# Nanobody variants against a bacterial DUF4258 domain-containing protein

Target, a bacterial DUF4258 domain-containing protein: MSDVPGHLRASDAKKRIRCIQKDGWVLFSRHAEDEMRKDELSLRDVENVLRGGVVREPEWENGSWRYHVETSKIRVVIAFRDENTLVVVTAMRRNR

Starting nanobody, numbered sequentially along the chain: QVQLVESGGGLVQPGGSLRLSCAASGFTFGMEAMTWVRQAPGKGPEWIAVIQRSFIFKNTDSTKGRFTISRDNAKNTLYLQMTSLKPEDTALYYCAKLNIEDQELEYRGPGTQVTVSS

Folding the sequences together gives this model.
């Protein structure tokens, strides 16, 4: 899977996120940057969610596997680009 | 036209410091993701650090926190602060505009040589 990491179980995705946060690249789409500004979410907020949030089983969206990583307050949606890179596709405060 | 011009390289002793600059023109500098890449003889290109519109990122095991990327949007200039330099940091360093969606370098400068030697 040279350009898409494939279909990872949530537990494997969690391990990959941890590895990427430590030794890889966490990049942000322009959409994610815009949404974070609107919801007043910082880089640290997103990093904390990726470190400690619940990783859901993946969903196929717009040509790639997307992973929702959530705390009670914040949802971060990511896609993997390779074993060492993920892109934050969007991030938002959860309204309930 | 897009131009990126690096400066600040040179010969430095191990343990020394350098600050590289990348002067940018021809695009809206502050809105774009930028990166520093180095190319050592016989090795492939290595991403050193990435800075996005809202965020700063860096990741290279070889630098171990010794290098810091920054930008001054008022001066359209990207910087790389290098400290505790080692011989293995010897390389051509260049800046580039990064397309986040495909991780492609759209434009790059000609680079500035850093040589770390006694």

All structures and binding changes here are computed, and none is confirmed by measurement.

## Step 1: p.Gln103Ala

Gln103, in the binder's CDR3, rests against target Arg81 and Thr85. As far as binding goes, p.Gln103Ala is predicted to be beneficial, and the variant becomes the parent for further mutations. Alanine keeps the Arg81 contact, and binder Leu98 now meets target Leu27. A smaller side chain may let the loop settle closer.

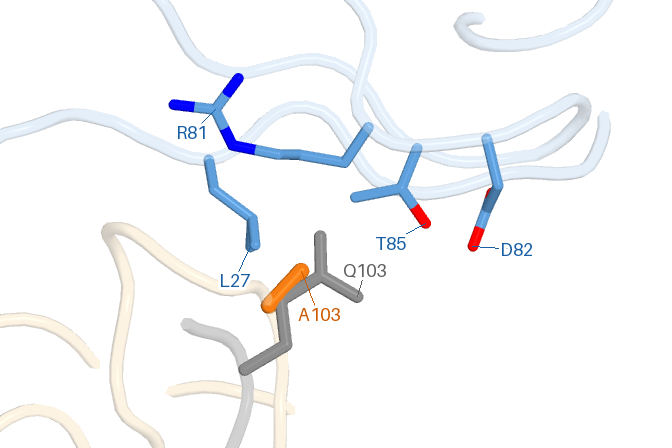
Close-up of p.Gln103Ala, with the old side chain gray, the new one orange, and target Leu27, Arg81, Asp82 and Thr85 blue. The close-ups each come from a single predicted structure, whose polar contacts are dashed; a bond that most other predictions lack is treated as absent in the text.

## Step 2: p.Arg53Ser and p.Ala103Gly

Arg53 in CDR2 forms salt bridges with target Glu33 and Asp34 and hydrogen-bonds to the Arg30 backbone. Binder Ala103 touches target Arg81. Under this variant, interaction is expected to be strongly disfavoured, so the parent stays. Ser53 offers only a hydrogen bond to Glu33, and Gly103 scarcely reaches Arg81. Lost charge pairing is a likely cost, though this step cannot separate the mutations.

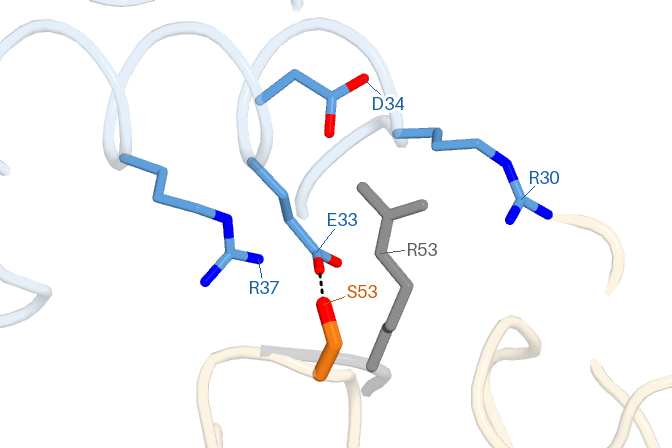
Mutation p.Arg53Ser beside target Arg30, Glu33, Asp34 and Arg37.

## Step 3: p.Ser54Gly

Ser54 in CDR2 lies against target Glu33, bonds to it through the backbone, and hydrogen-bonds to target Arg37. Judged against the parent, p.Ser54Gly confers diminished predicted binding and is dropped. Glycine only grazes Glu33. It has no hydroxyl to offer, and its flexibility may also loosen the loop.

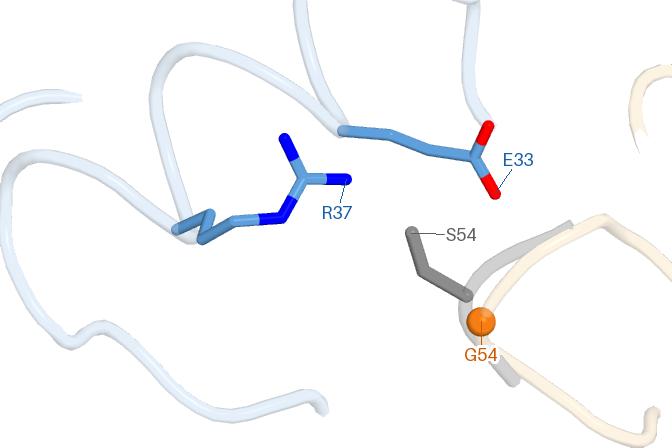
Mutation p.Ser54Gly with target Glu33 and Arg37.

## Step 4: p.Arg53Tyr, p.Lys58Trp and p.Glu101Asp

In CDR2, Arg53 pairs with target Glu33 and Asp34, and Lys58 brushes target Trp25. The backbone of CDR3 Glu101 bonds to target Arg81. The model suggests that these mutations leave affinity far lower than before, and they are discarded. The variant cannot be placed reliably on the target, so contacts cannot show which is responsible.

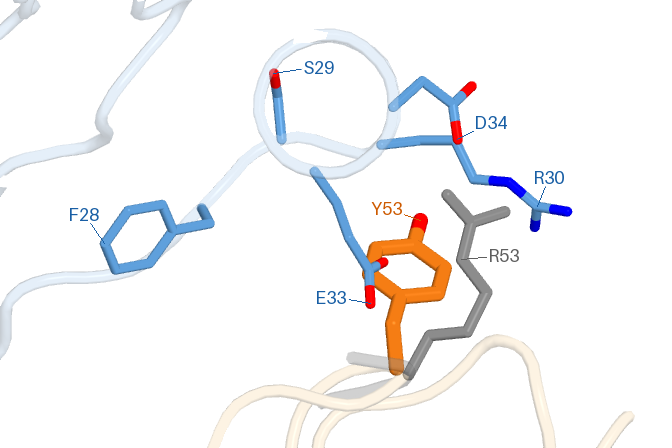
Mutation p.Arg53Tyr near target Phe28, Ser29, Arg30, Glu33 and Asp34.

## Step 5: p.Arg53Tyr

Here binder Arg53, the partner of target Glu33 and Asp34, changes alone. For binding, p.Arg53Tyr is predicted to be detrimental, and the parent stands. Tyrosine leans on target Arg30 and Glu33 but forms no salt bridges, and binder Glu32 loses its own bridge to Arg30. Aromatic packing seems a poor substitute for positive charge beside this acidic patch.

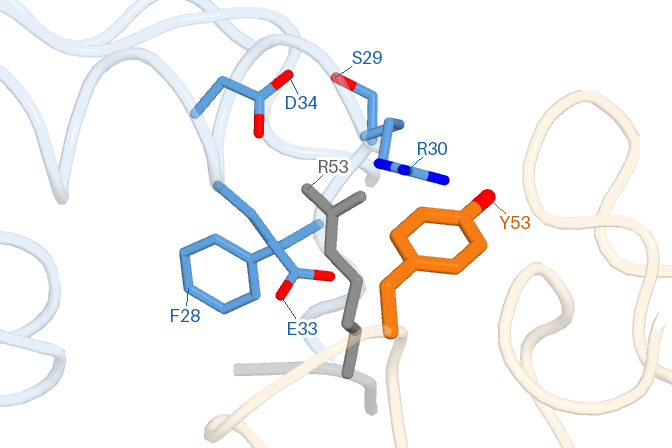
The single mutation p.Arg53Tyr with target Phe28, Ser29, Arg30, Glu33 and Asp34.

## Step 6: p.Gln52His, p.Lys58Tyr and p.Asn59Leu

In CDR2, Gln52 contacts target Phe28 and hydrogen-bonds to its backbone, while Lys58 and Asn59 skim target Trp25. Under this variant, modelled interaction is heavily disfavoured, and nothing is kept. No dependable binding arrangement emerges. Histidine may fail to reproduce glutamine's hydrogen bond, but the other mutations could matter as much.

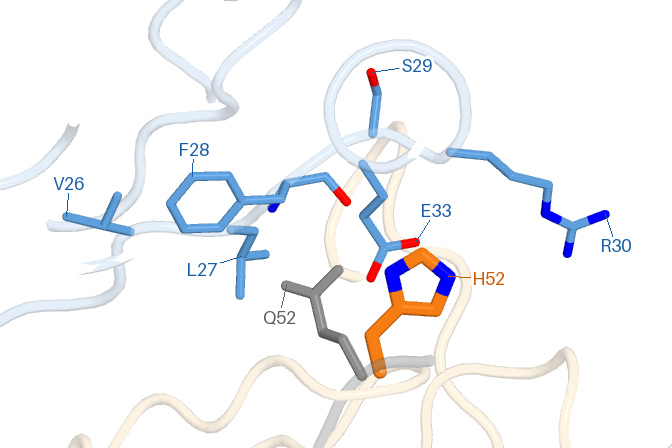
Mutation p.Gln52His, laid onto the parent's pose, with target Val26, Leu27, Phe28, Ser29, Arg30 and Glu33.

## Step 7: p.Ala103Tyr

Ala103 in CDR3 sits against target Arg81. Compared with the parent, p.Ala103Tyr confers much weaker predicted binding and is rejected. Tyrosine reaches target Leu27, Arg81 and Thr85, while binder Leu98 loses its contact with Leu27. Like the original glutamine, a large residue here may hold the loop away from a better position.

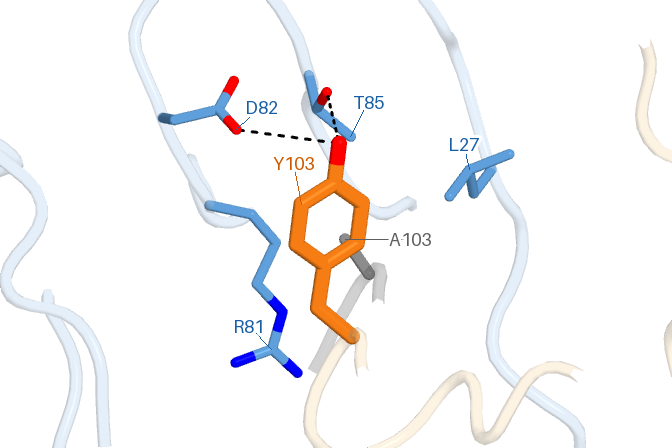
Mutation p.Ala103Tyr among target Leu27, Arg81, Asp82 and Thr85.

## Step 8: p.Met31Asp and p.Leu98Met

The backbone of CDR1 Met31 hydrogen-bonds to target Arg30, and CDR3 Leu98 contacts target Leu27. The model suggests that the pair raises affinity, making this the new parent. Asp31 keeps the backbone bond, and Met98 hardly meets Leu27. Binder Glu101 gains contact with target Ser29 and a hydrogen bond to the Arg30 backbone. Either negative charge near Arg30 or an adjusted CDR3 could explain the gain.

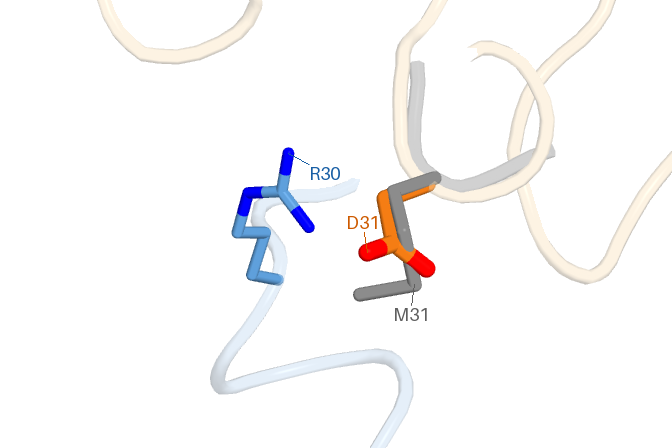
Mutation p.Met31Asp beside target Arg30.

## Step 9: p.Phe55Gly, p.Phe57Ile and p.Ile100Val

In CDR2, Phe55 covers target Phe28, Glu33, Met36 and Leu43, and Phe57 shares Phe28 and Leu43. CDR3 Ile100 touches target Leu27. As far as predicted binding goes, the combination is roughly neutral, so the parent stays.

Gly55 and Ile57 make no lasting contact, and Val100 only skims the target. However, binder Ile56 now meets Phe28, binder Gln52 bonds to Glu33, and binder Arg53 rests on target Arg30. These gains may offset the missing rings.

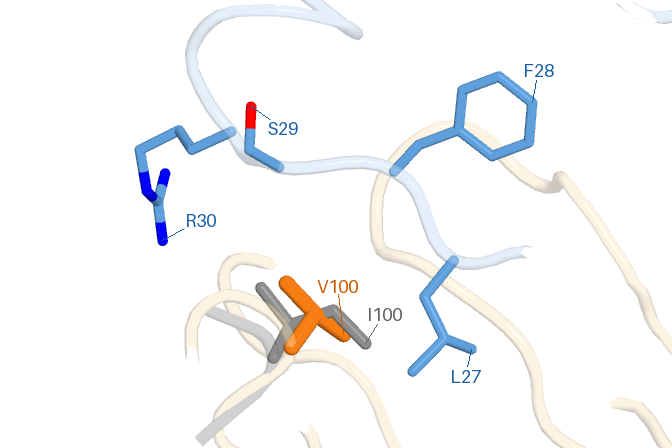
Mutation p.Ile100Val with target Leu27, Phe28, Ser29 and Arg30.

## Step 10: p.Val50Asp and p.Asp102Asn

CDR2 Val50 nestles against target Trp25 and Leu27, while CDR3 Asp102 grazes target Arg81. Interaction is expected to be sharply disfavoured under this variant, which is set aside. The model finds no trustworthy placement for it. Burying a carboxylate against hydrophobic residues is a plausible cause, although p.Val50Asp is not tested alone.

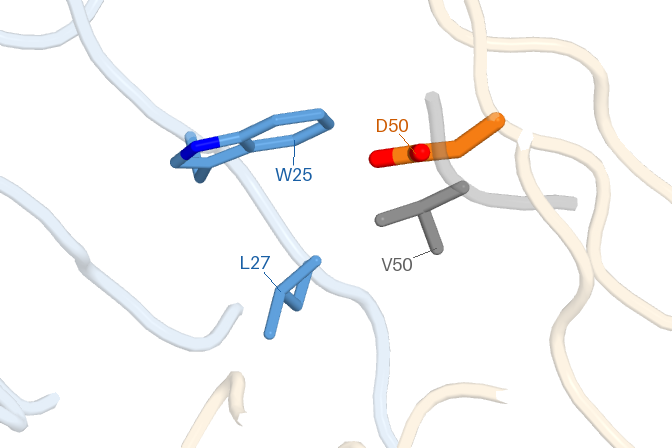
Mutation p.Val50Asp facing target Trp25 and Leu27.

## Step 11: p.Ala33Asp

Ala33 in CDR1 has no stable contact with the target. Judged against the parent, p.Ala33Asp confers diminished computed binding, and the parent is retained. The aspartate forms a salt bridge with target Arg30 but sits near the like charge of target Glu33. Binder Arg53 gains packing against Arg30, yet both it and binder Glu101 lose their bonds to the Arg30 backbone. Repulsion and lost bonds probably outweigh the new bridge.

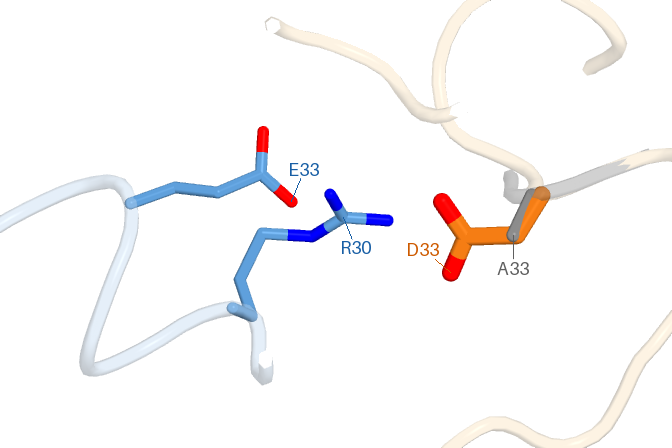
Mutation p.Ala33Asp with target Arg30 and Glu33.

## Step 12: p.Ala33Asp, p.Lys58Glu and p.Ile100Pro

CDR1 Ala33 lacks a steady partner, CDR2 Lys58 brushes target Trp25, and CDR3 Ile100 contacts target Leu27. The model suggests that these mutations leave affinity higher than before, and all three pass into the parent.

Pro100 lies against target Arg30, and their backbones hydrogen-bond. Asp33 again bridges to Arg30 near target Glu33, and Glu58 makes no lasting contact. Binder Trp47, Arg53 and Phe57 gain packing with target Arg81, Arg30 and Trp25, respectively, while the losses include the bridge from binder Glu32 to Arg30. Since p.Ala33Asp alone is unfavourable, the gain presumably needs at least one of its companions, perhaps proline stiffening CDR3.

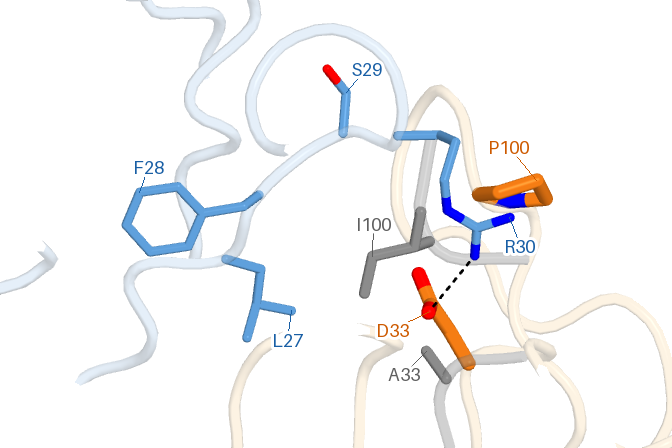
Mutations p.Ile100Pro and p.Ala33Asp with target Leu27, Phe28, Ser29 and Arg30.

## Step 13: p.Phe55Gly, p.Pro100Val and p.Ala103Gly

CDR2 Phe55 covers target Phe28, Met36 and Leu43. In CDR3, the backbones of Pro100 and Ala103 bond to target Arg30 and Arg81, respectively. For binding, the set is predicted to be detrimental, and it is not adopted.

The binder shifts, with Val100 meeting target Leu27 and bonding through its backbone to Arg81. Both glycines make little or no contact, and binder Ser54 loses its backbone bond to target Glu33. Looser loops may be the cause, but no single mutation can be blamed.

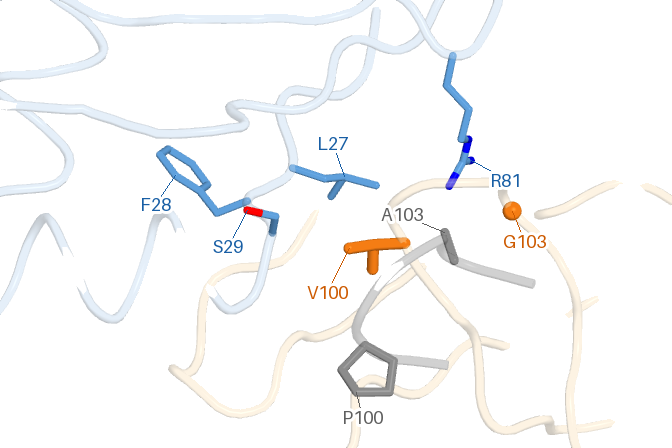
Mutations p.Pro100Val and p.Ala103Gly, with the parent laid onto the new pose, near target Leu27, Phe28, Ser29 and Arg81.

## Step 14: p.Phe57Ile

CDR2 Phe57 spans target Trp25, Leu27, Phe28 and Leu43. Under p.Phe57Ile, interaction is expected to be disfavoured, so phenylalanine stays. Isoleucine reaches the same residues, but contacts elsewhere rearrange, and binder Pro100 loses its backbone bond to target Arg30. The ring may seat this parent better. Step 9 includes the same mutation at little net cost, so its effect probably depends on the surrounding residues.

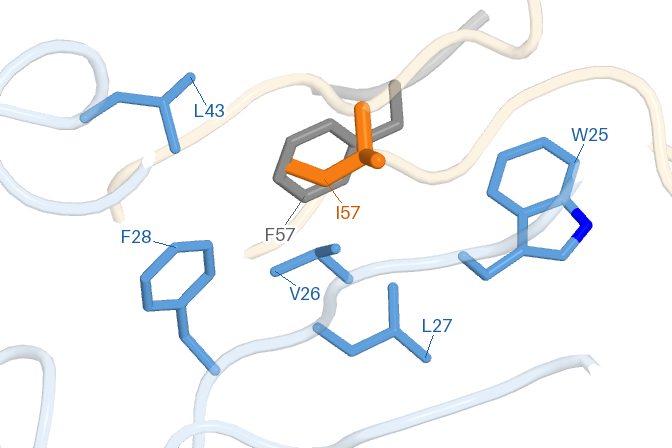
Mutation p.Phe57Ile against target Trp25, Val26, Leu27, Phe28 and Leu43.

## Step 15: p.Asp31Asn

CDR1 Asp31 bonds through its backbone to target Arg30. Relative to the parent, p.Asp31Asn confers essentially no change in predicted binding and is not carried forward. Asparagine makes the same bond, which suggests that charge here matters little in this parent.

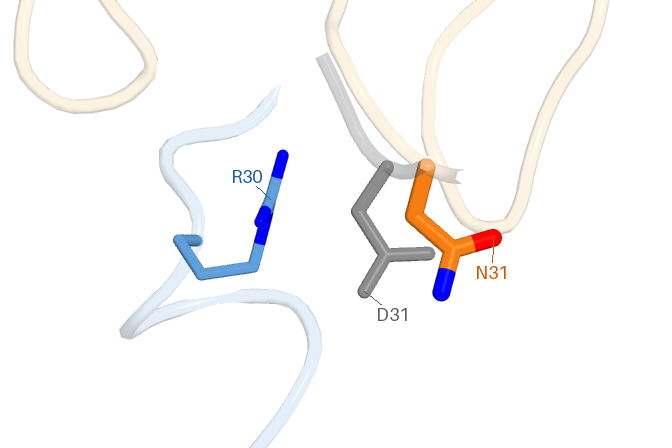
Mutation p.Asp31Asn beside target Arg30.

## Step 16: p.Arg53Ser

CDR2 Arg53 rests on target Arg30 and bridges to target Glu33 and Asp34. The model suggests that p.Arg53Ser leaves affinity far lower than before, so arginine stays. Serine scarcely reaches Glu33, and binder Pro100 loses its packing against Arg30. With the mutation isolated, the likely lesson is that this site needs arginine's reach and charge, even with target Arg30 and Arg37 nearby.

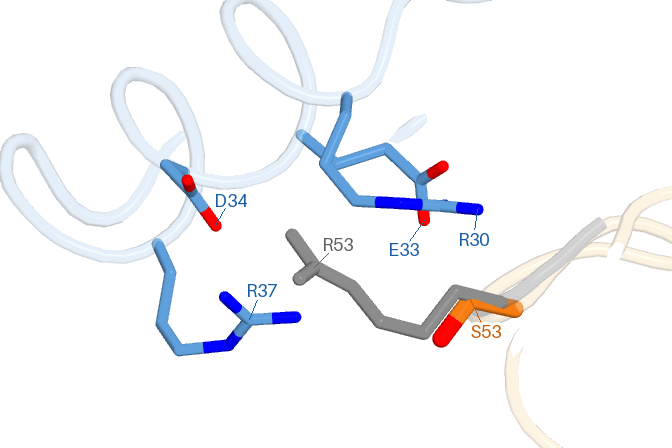
The single mutation p.Arg53Ser with target Arg30, Glu33, Asp34 and Arg37.

## The resulting design

The best design comes from step 12 and carries p.Met31Asp, p.Ala33Asp, p.Lys58Glu, p.Leu98Met, p.Ile100Pro and p.Gln103Ala. It is predicted to bind far better than the start, with a confidently modelled interface.

Final sequence: QVQLVESGGGLVQPGGSLRLSCAASGFTFGDEDMTWVRQAPGKGPEWIAVIQRSFIFENTDSTKGRFTISRDNAKNTLYLQMTSLKPEDTALYYCAKMNPEDAELEYRGPGTQVTVSS

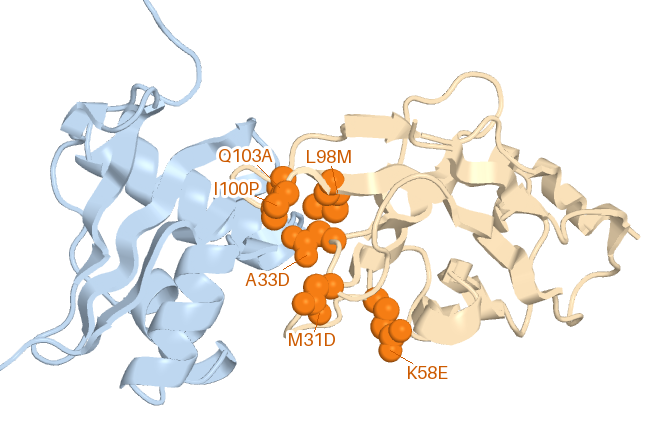
The whole final complex, with the target pale blue, the binder pale orange, and side chains that differ from the start as orange spheres.

## What the target wants from a binder

The predictions favour an interface built around CDR2. Its clearest requirement is Arg53, paired with target Glu33 and Asp34, alongside a hydrogen-bonding Ser54. Binder Gln52 bonds to the target Phe28 backbone, while binder Trp47, Val50, Phe55 and Phe57 cover the hydrophobic surface of target Trp25, Leu27, Phe28, Met36 and Leu43. Phenylalanine is preferred to isoleucine at binder position 57 in the final design, although one earlier combination tolerates losing both Phe55 and Phe57.

Around target Arg30, the predictions favour binder Pro100 and Asp33, introduced together with Glu58. Binder position 31 works through its backbone and accepts aspartate or asparagine, and position 103 does best with a small alanine beside target Arg81.

In the binder, the predictions argue against serine or tyrosine at 53, glycine at 54, bulk at 103 and Asp33 on its own. More tentatively, since these are seen only in combinations, they also disfavour negative charge at 50 and histidine at 52.